The target is the bacterial protein Plasmid maintenance system killer.

Target sequence: MEVHFRSKSLRRCYEDSADGARAWGPVVGRKYILRVNVLYAVKQFSELYSIRALRLHELKGERKGQYAITVHDRWRLLLTRVTDDTVRVEEVTQHYGD

Starting nanobody (VHH) sequence, numbered sequentially along the chain rather than by an antibody scheme: EVQLVESGGGVVQPGGSLRLSCAASGFTGRIYAMHWVRQAPGKGPEWVSSILGYTGVTLYADSVKGRFTISRDNSKNTLYLQMNSLRPEDTALYYCARTTVGILDYEDIIPSIDYSSQGTLVTVSS

The structures and binding effects described here were all computed, and none was measured in an experiment.

## Variant 1: L104E

L104E, in the binder's CDR3, decreased predicted affinity relative to the starting design. The leucine had rested against target R35 and L54, with a backbone hydrogen bond to R35. With glutamate there was no reliable pose, so its contacts could not be read. Placing a charge on a partly nonpolar surface probably cost more than the nearby arginine could repay.

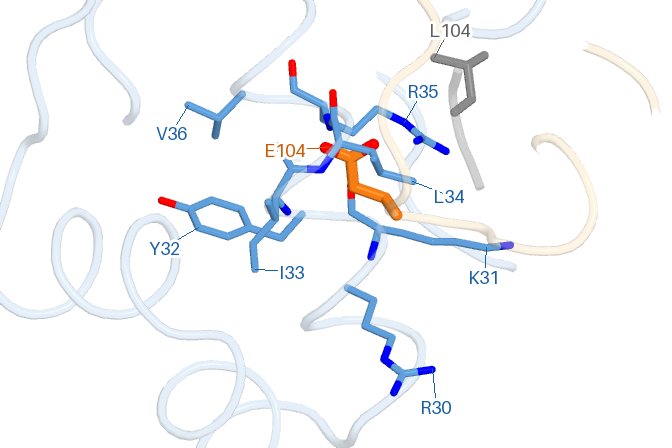
L104E laid onto the earlier pose, with the old side chain gray, the new one orange and target residues, including K31, L34 and R35, blue. The close-ups each come from a single predicted structure, whose polar contacts are dashed; the discussion ignores those that don't recur across predictions.

## Variant 2: L104R

Predicted affinity also fell with L104R. Again the binder found no dependable placement. An arginine here would bring positive charge close to target R35, but since both charges fared worse, the loss of leucine's nonpolar fit was the simpler explanation.

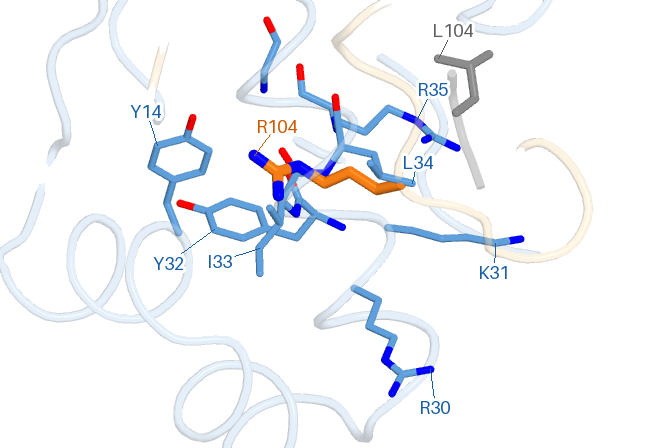
L104R superposed on the earlier pose, near target K31, L34 and R35.

## Variant 3: D105A

At the next CDR3 position, D105A lowered predicted affinity. The aspartate had lain against target K31 and formed a salt bridge with it. Alanine cannot make that charge pair, a plausible reason for the decrease, although the modelled complex was too uncertain to inspect.

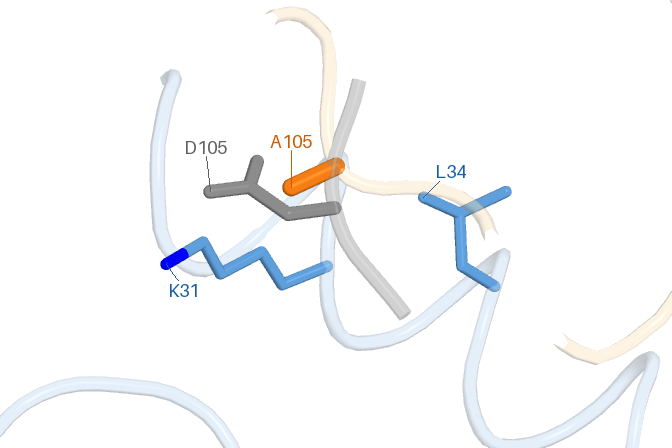
D105A laid onto the earlier pose, with target K31 and L34.

## Variant 4: L104Q

L104Q gave a decrease in predicted affinity. No trustworthy pose emerged to show whether anything replaced leucine's contacts with target R35 and L54. Glutamine is polar but neutral, which suggested that removing the charge was not enough and that this site preferred a hydrophobic side chain.

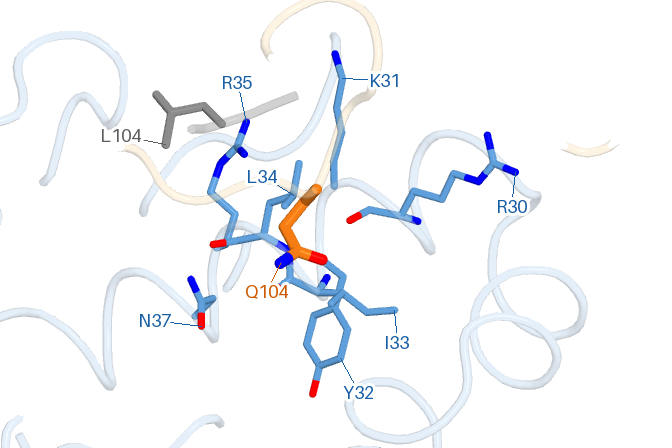
L104Q overlaid on the earlier pose, beside target K31, L34 and R35.

## Variant 5: L52F

L52F, in CDR2, increased predicted affinity and was carried forward. Leucine had touched only target N37, whereas phenylalanine kept that contact and also reached target L34. The two lie about one helical turn apart, and the broader ring probably helped by covering more of that helix face.

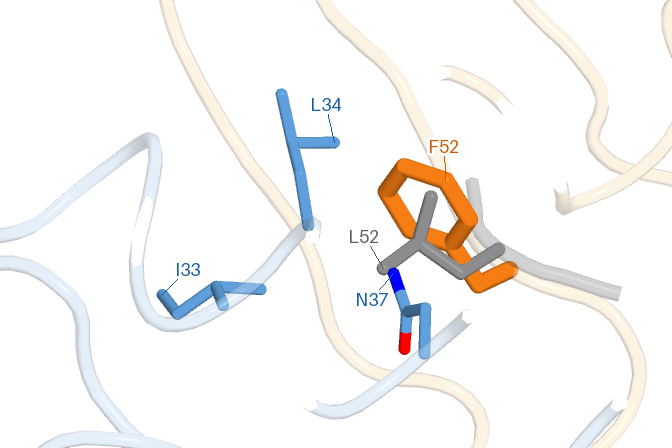
L52F with target I33, L34 and N37.

## Variant 6: V57P

Adding V57P in CDR2 decreased predicted affinity relative to the best design so far, which now carried L52F. Proline preserved valine's contact with target Y14 and added one with N37. However, binder T55 lost both its hydrogen bond and its packing with target Y14, and binder Y54 came away from target Y40. Proline's constrained backbone may have reshaped the loop at its neighbours' expense.

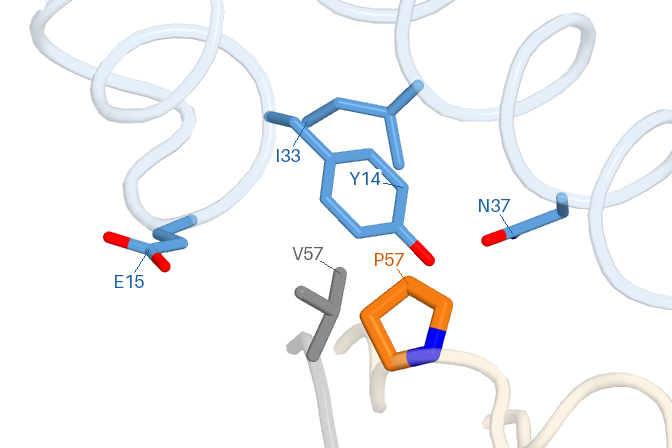
V57P beside target Y14, E15, I33 and N37.

## Variant 7: I103G

With I103G in CDR3, predicted affinity went down. Isoleucine had only grazed target L34 and V38, and glycine made no persistent contact. Such a small loss hardly explained the result, though glycine may also have loosened the loop that presents binder L104 and D105.

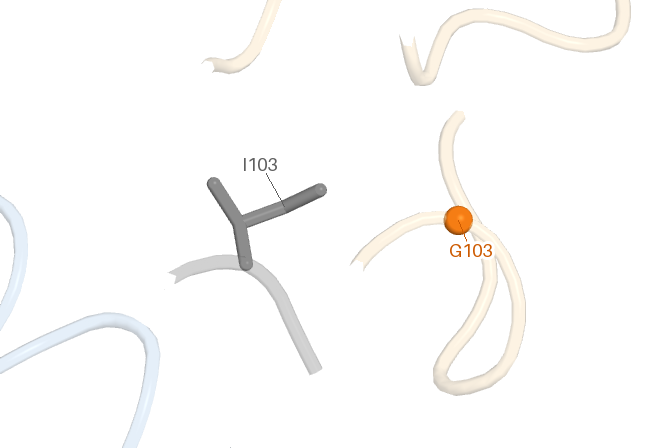
I103G, with the old binder laid onto the new pose and no target residue close enough to draw.

## Variant 8: D105Y

D105Y reduced predicted affinity. Tyrosine still leaned on target K31, but the salt bridge was gone, and binder L59 lost its contact with target L34. Taken with D105A, this suggested that the negative charge mattered at position 105 and that bulk against the lysine was no substitute.

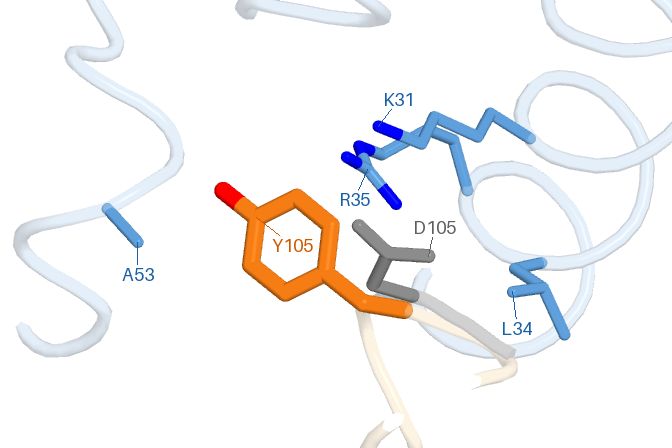
D105Y with target K31, L34, R35 and A53.

## Variant 9: T55E

The CDR2 mutation T55E caused a large decrease in predicted affinity. Threonine had hydrogen-bonded to target Y14 while nestling against both Y14 and Y40. The variant could not be placed with confidence, but a longer, charged side chain was likely a poor match for a site bounded by aromatic rings.

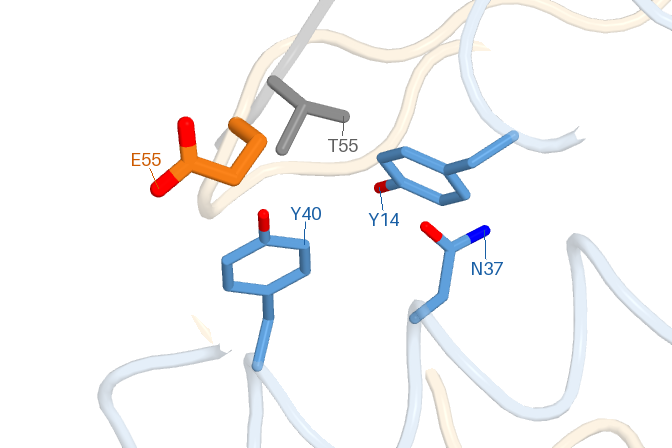
T55E near target Y14, N37 and Y40.

## Variant 10: L104V

Predicted affinity decreased with L104V. Valine retained the backbone hydrogen bond to target R35 and the contact with L54, but traded packing against R35 for packing against target A53. Binder Y106 also gained a contact with target K31. Hydrophobicity alone thus seemed insufficient, and leucine's extra reach probably mattered too.

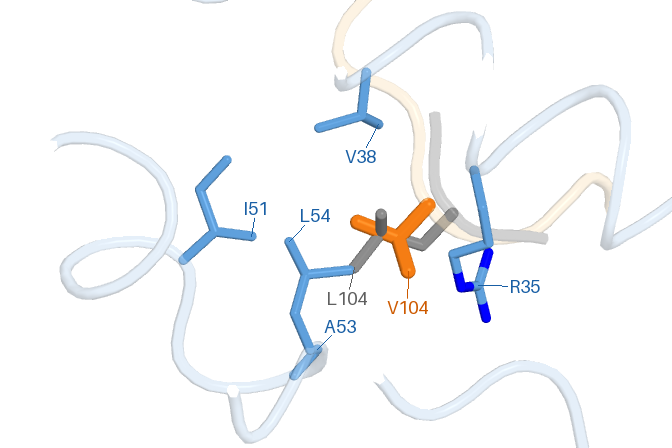
L104V among target R35, V38, I51, A53 and L54.

## Variant 11: V57Y

V57Y sharply lowered predicted affinity. Valine had sat against target Y14, and the tyrosine variant gave no credible binding pose. The much larger ring may have crowded this part of the interface, though there were no reliable contacts to confirm it.

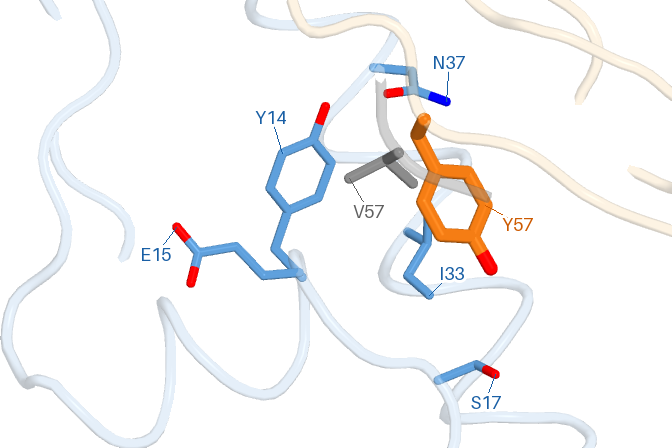
V57Y with target Y14, E15, S17, I33 and N37.

## Variant 12: R30K

R30K, in the binder's CDR1, left predicted affinity about the same and was not kept. Neither arginine nor lysine made a lasting contact with the target, so exchanging one long, positive side chain for another had little to act on.

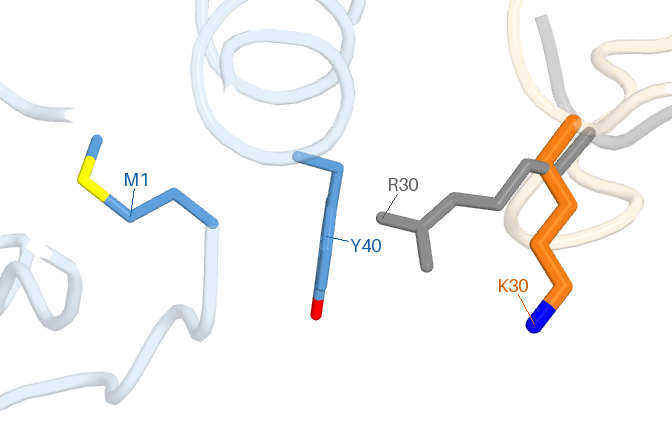
Binder R30K, with target M1 and Y40.

## Variant 13: T55D

T55D brought a decrease in predicted affinity. Aspartate held none of threonine's contacts with target Y14 and Y40. In addition, binder Y54 parted from target Y40, and binder L59 from target L34. Both acidic replacements had now fared worse, suggesting that the site suited a small, neutral residue offering a hydroxyl for hydrogen bonding and a methyl for packing.

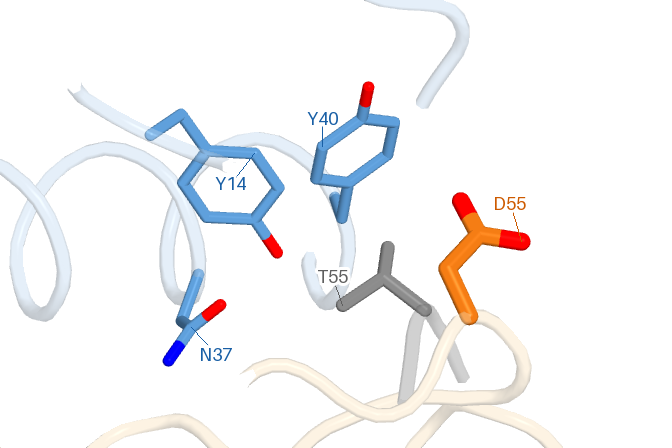
T55D beside target Y14, N37 and Y40.

## Variant 14: G102I

G102I, in CDR3, produced a large increase in predicted affinity and joined L52F in the best design so far. Glycine had just brushed target V38, and isoleucine made similarly light contact with V38, A41 and I51. Binder I103 settled against target L34, while binder L104 lost its contact with target L54.

These modest changes did not fully account for the size of the gain. The new side chain may have shielded a nonpolar patch, and replacing glycine may have steadied the loop.

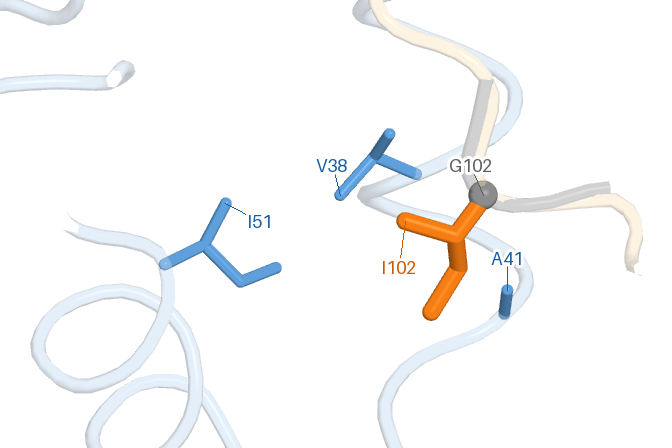
G102I with target V38, A41 and I51.

## Variant 15: I102V

Predicted affinity was essentially unchanged by I102V, so isoleucine stayed. Valine still skimmed target V38 and I51 but no longer reached A41. That light contact appeared dispensable, and either β-branched hydrophobic residue seemed able to serve.

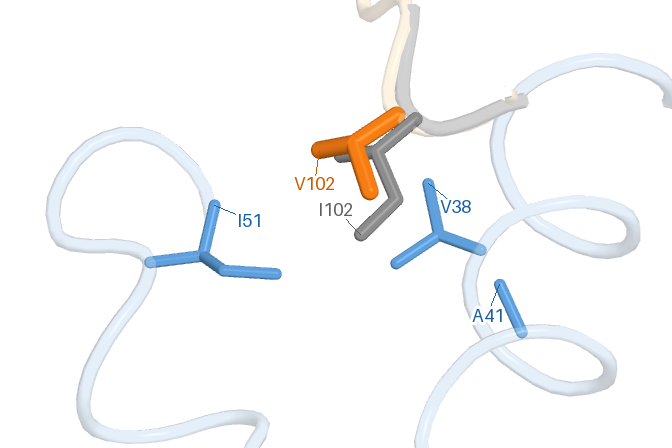
I102V near target V38, A41 and I51.

## Variant 16: A33Y

A33Y, in CDR1, raised predicted affinity and was kept alongside L52F and G102I. Alanine had made no stable contact, whereas tyrosine lay against target N37 and hydrogen-bonded to it. Reaching that polar side chain was the likeliest source of the gain.

The surrounding interface also shifted. Binder I31 met target A41 and binder F52 met target Y40, while binder F52 and L59 both left target L34. Binder K65 lost a hydrogen bond to target S17 and came near the similarly charged target R30.

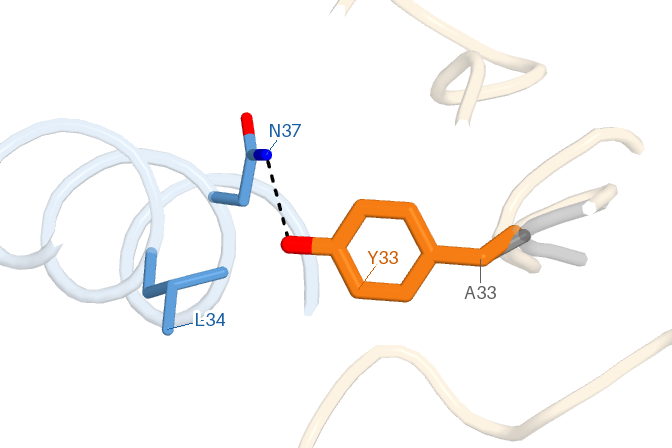
A33Y with target L34 and N37.

## Variant 17: V57P

V57P, this time added to A33Y+L52F+G102I, greatly decreased predicted affinity. Proline touched the same target residues as valine: Y14, E15 and I33. Yet binder T55 again lost its hydrogen bond to target Y14, and binder F52 and Y54 both lost contact with target Y40. A gained contact between binder I103 and target L34 did not compensate. In both backgrounds, proline seemed to do its harm by disturbing the rest of CDR2.

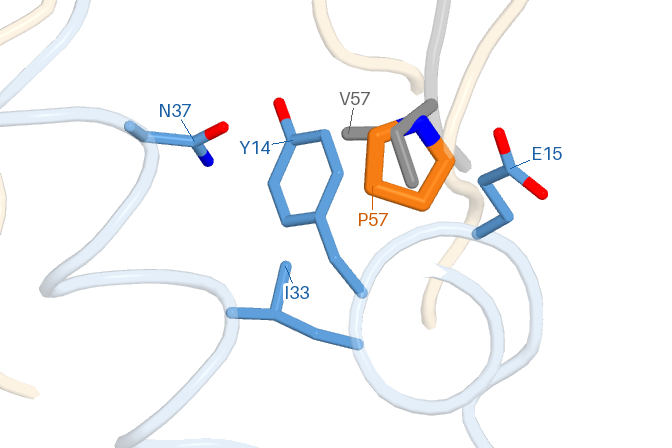
V57P among target Y14, E15, I33 and N37.

## Variant 18: Y106L

The CDR3 mutation Y106L made no clear difference to predicted affinity and was not retained. Tyrosine had contacted target R30 and L34 and hydrogen-bonded to the R30 backbone, while leucine kept only the packing against R30. The lost interactions apparently contributed little on balance, perhaps because water could satisfy that backbone equally well.

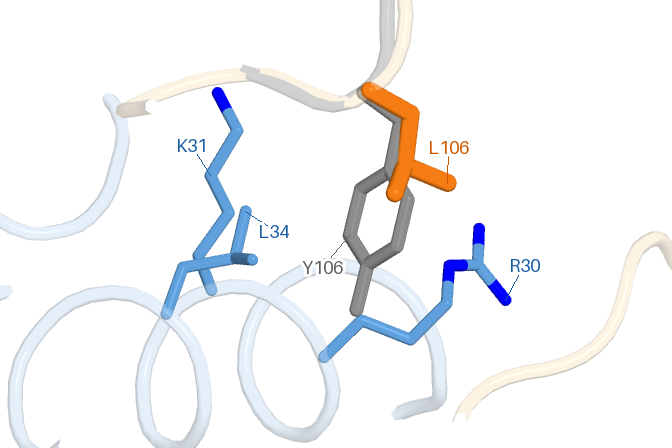
Y106L beside target R30, K31 and L34.

## The final design and the target's preferences

The best design overall was A33Y+L52F+G102I, with a predicted affinity far above that of the start and a confidently modelled interface.

Final sequence: EVQLVESGGGVVQPGGSLRLSCAASGFTGRIYYMHWVRQAPGKGPEWVSSIFGYTGVTLYADSVKGRFTISRDNSKNTLYLQMNSLRPEDTALYYCARTTVIILDYEDIIPSIDYSSQGTLVTVSS

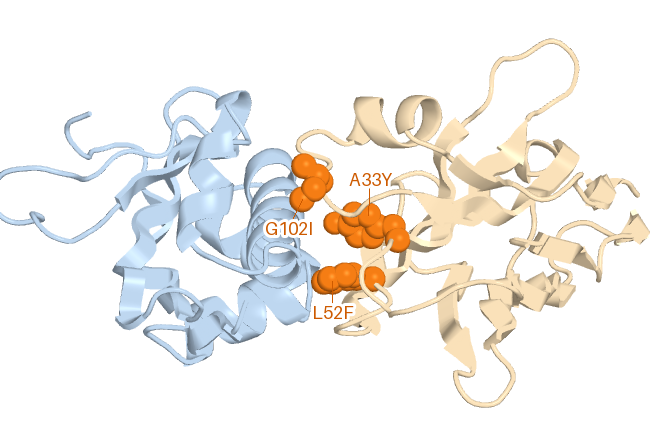
The whole final complex, with the target pale blue, the binder pale orange and the side chains of A33Y+L52F+G102I as orange spheres.

The predictions favor a binder that covers the target helix from R30 to A41 and reaches target Y14 on one side and I51, A53 and L54 on the other. At the centre, they favor aromatic residues around target N37: a hydrogen-bonding tyrosine at binder position 33 and a phenylalanine at 52. Near target Y14 and Y40, they favor the small, neutral binder T55 and the compact V57. Acidic residues at 55, and proline or tyrosine at 57, were predicted to weaken binding.

In the binder's CDR3, the predictions favor isoleucine or valine at 102, isoleucine at 103, leucine at 104 against target R35 and L54, and aspartate at 105 to pair with target K31. Binder position 30 tolerated lysine, and 106 tolerated leucine. The choices to avoid in this loop, by the same predictions, are glycine at 102 or 103, a polar, charged or shorter side chain at 104, and loss of the negative charge at 105.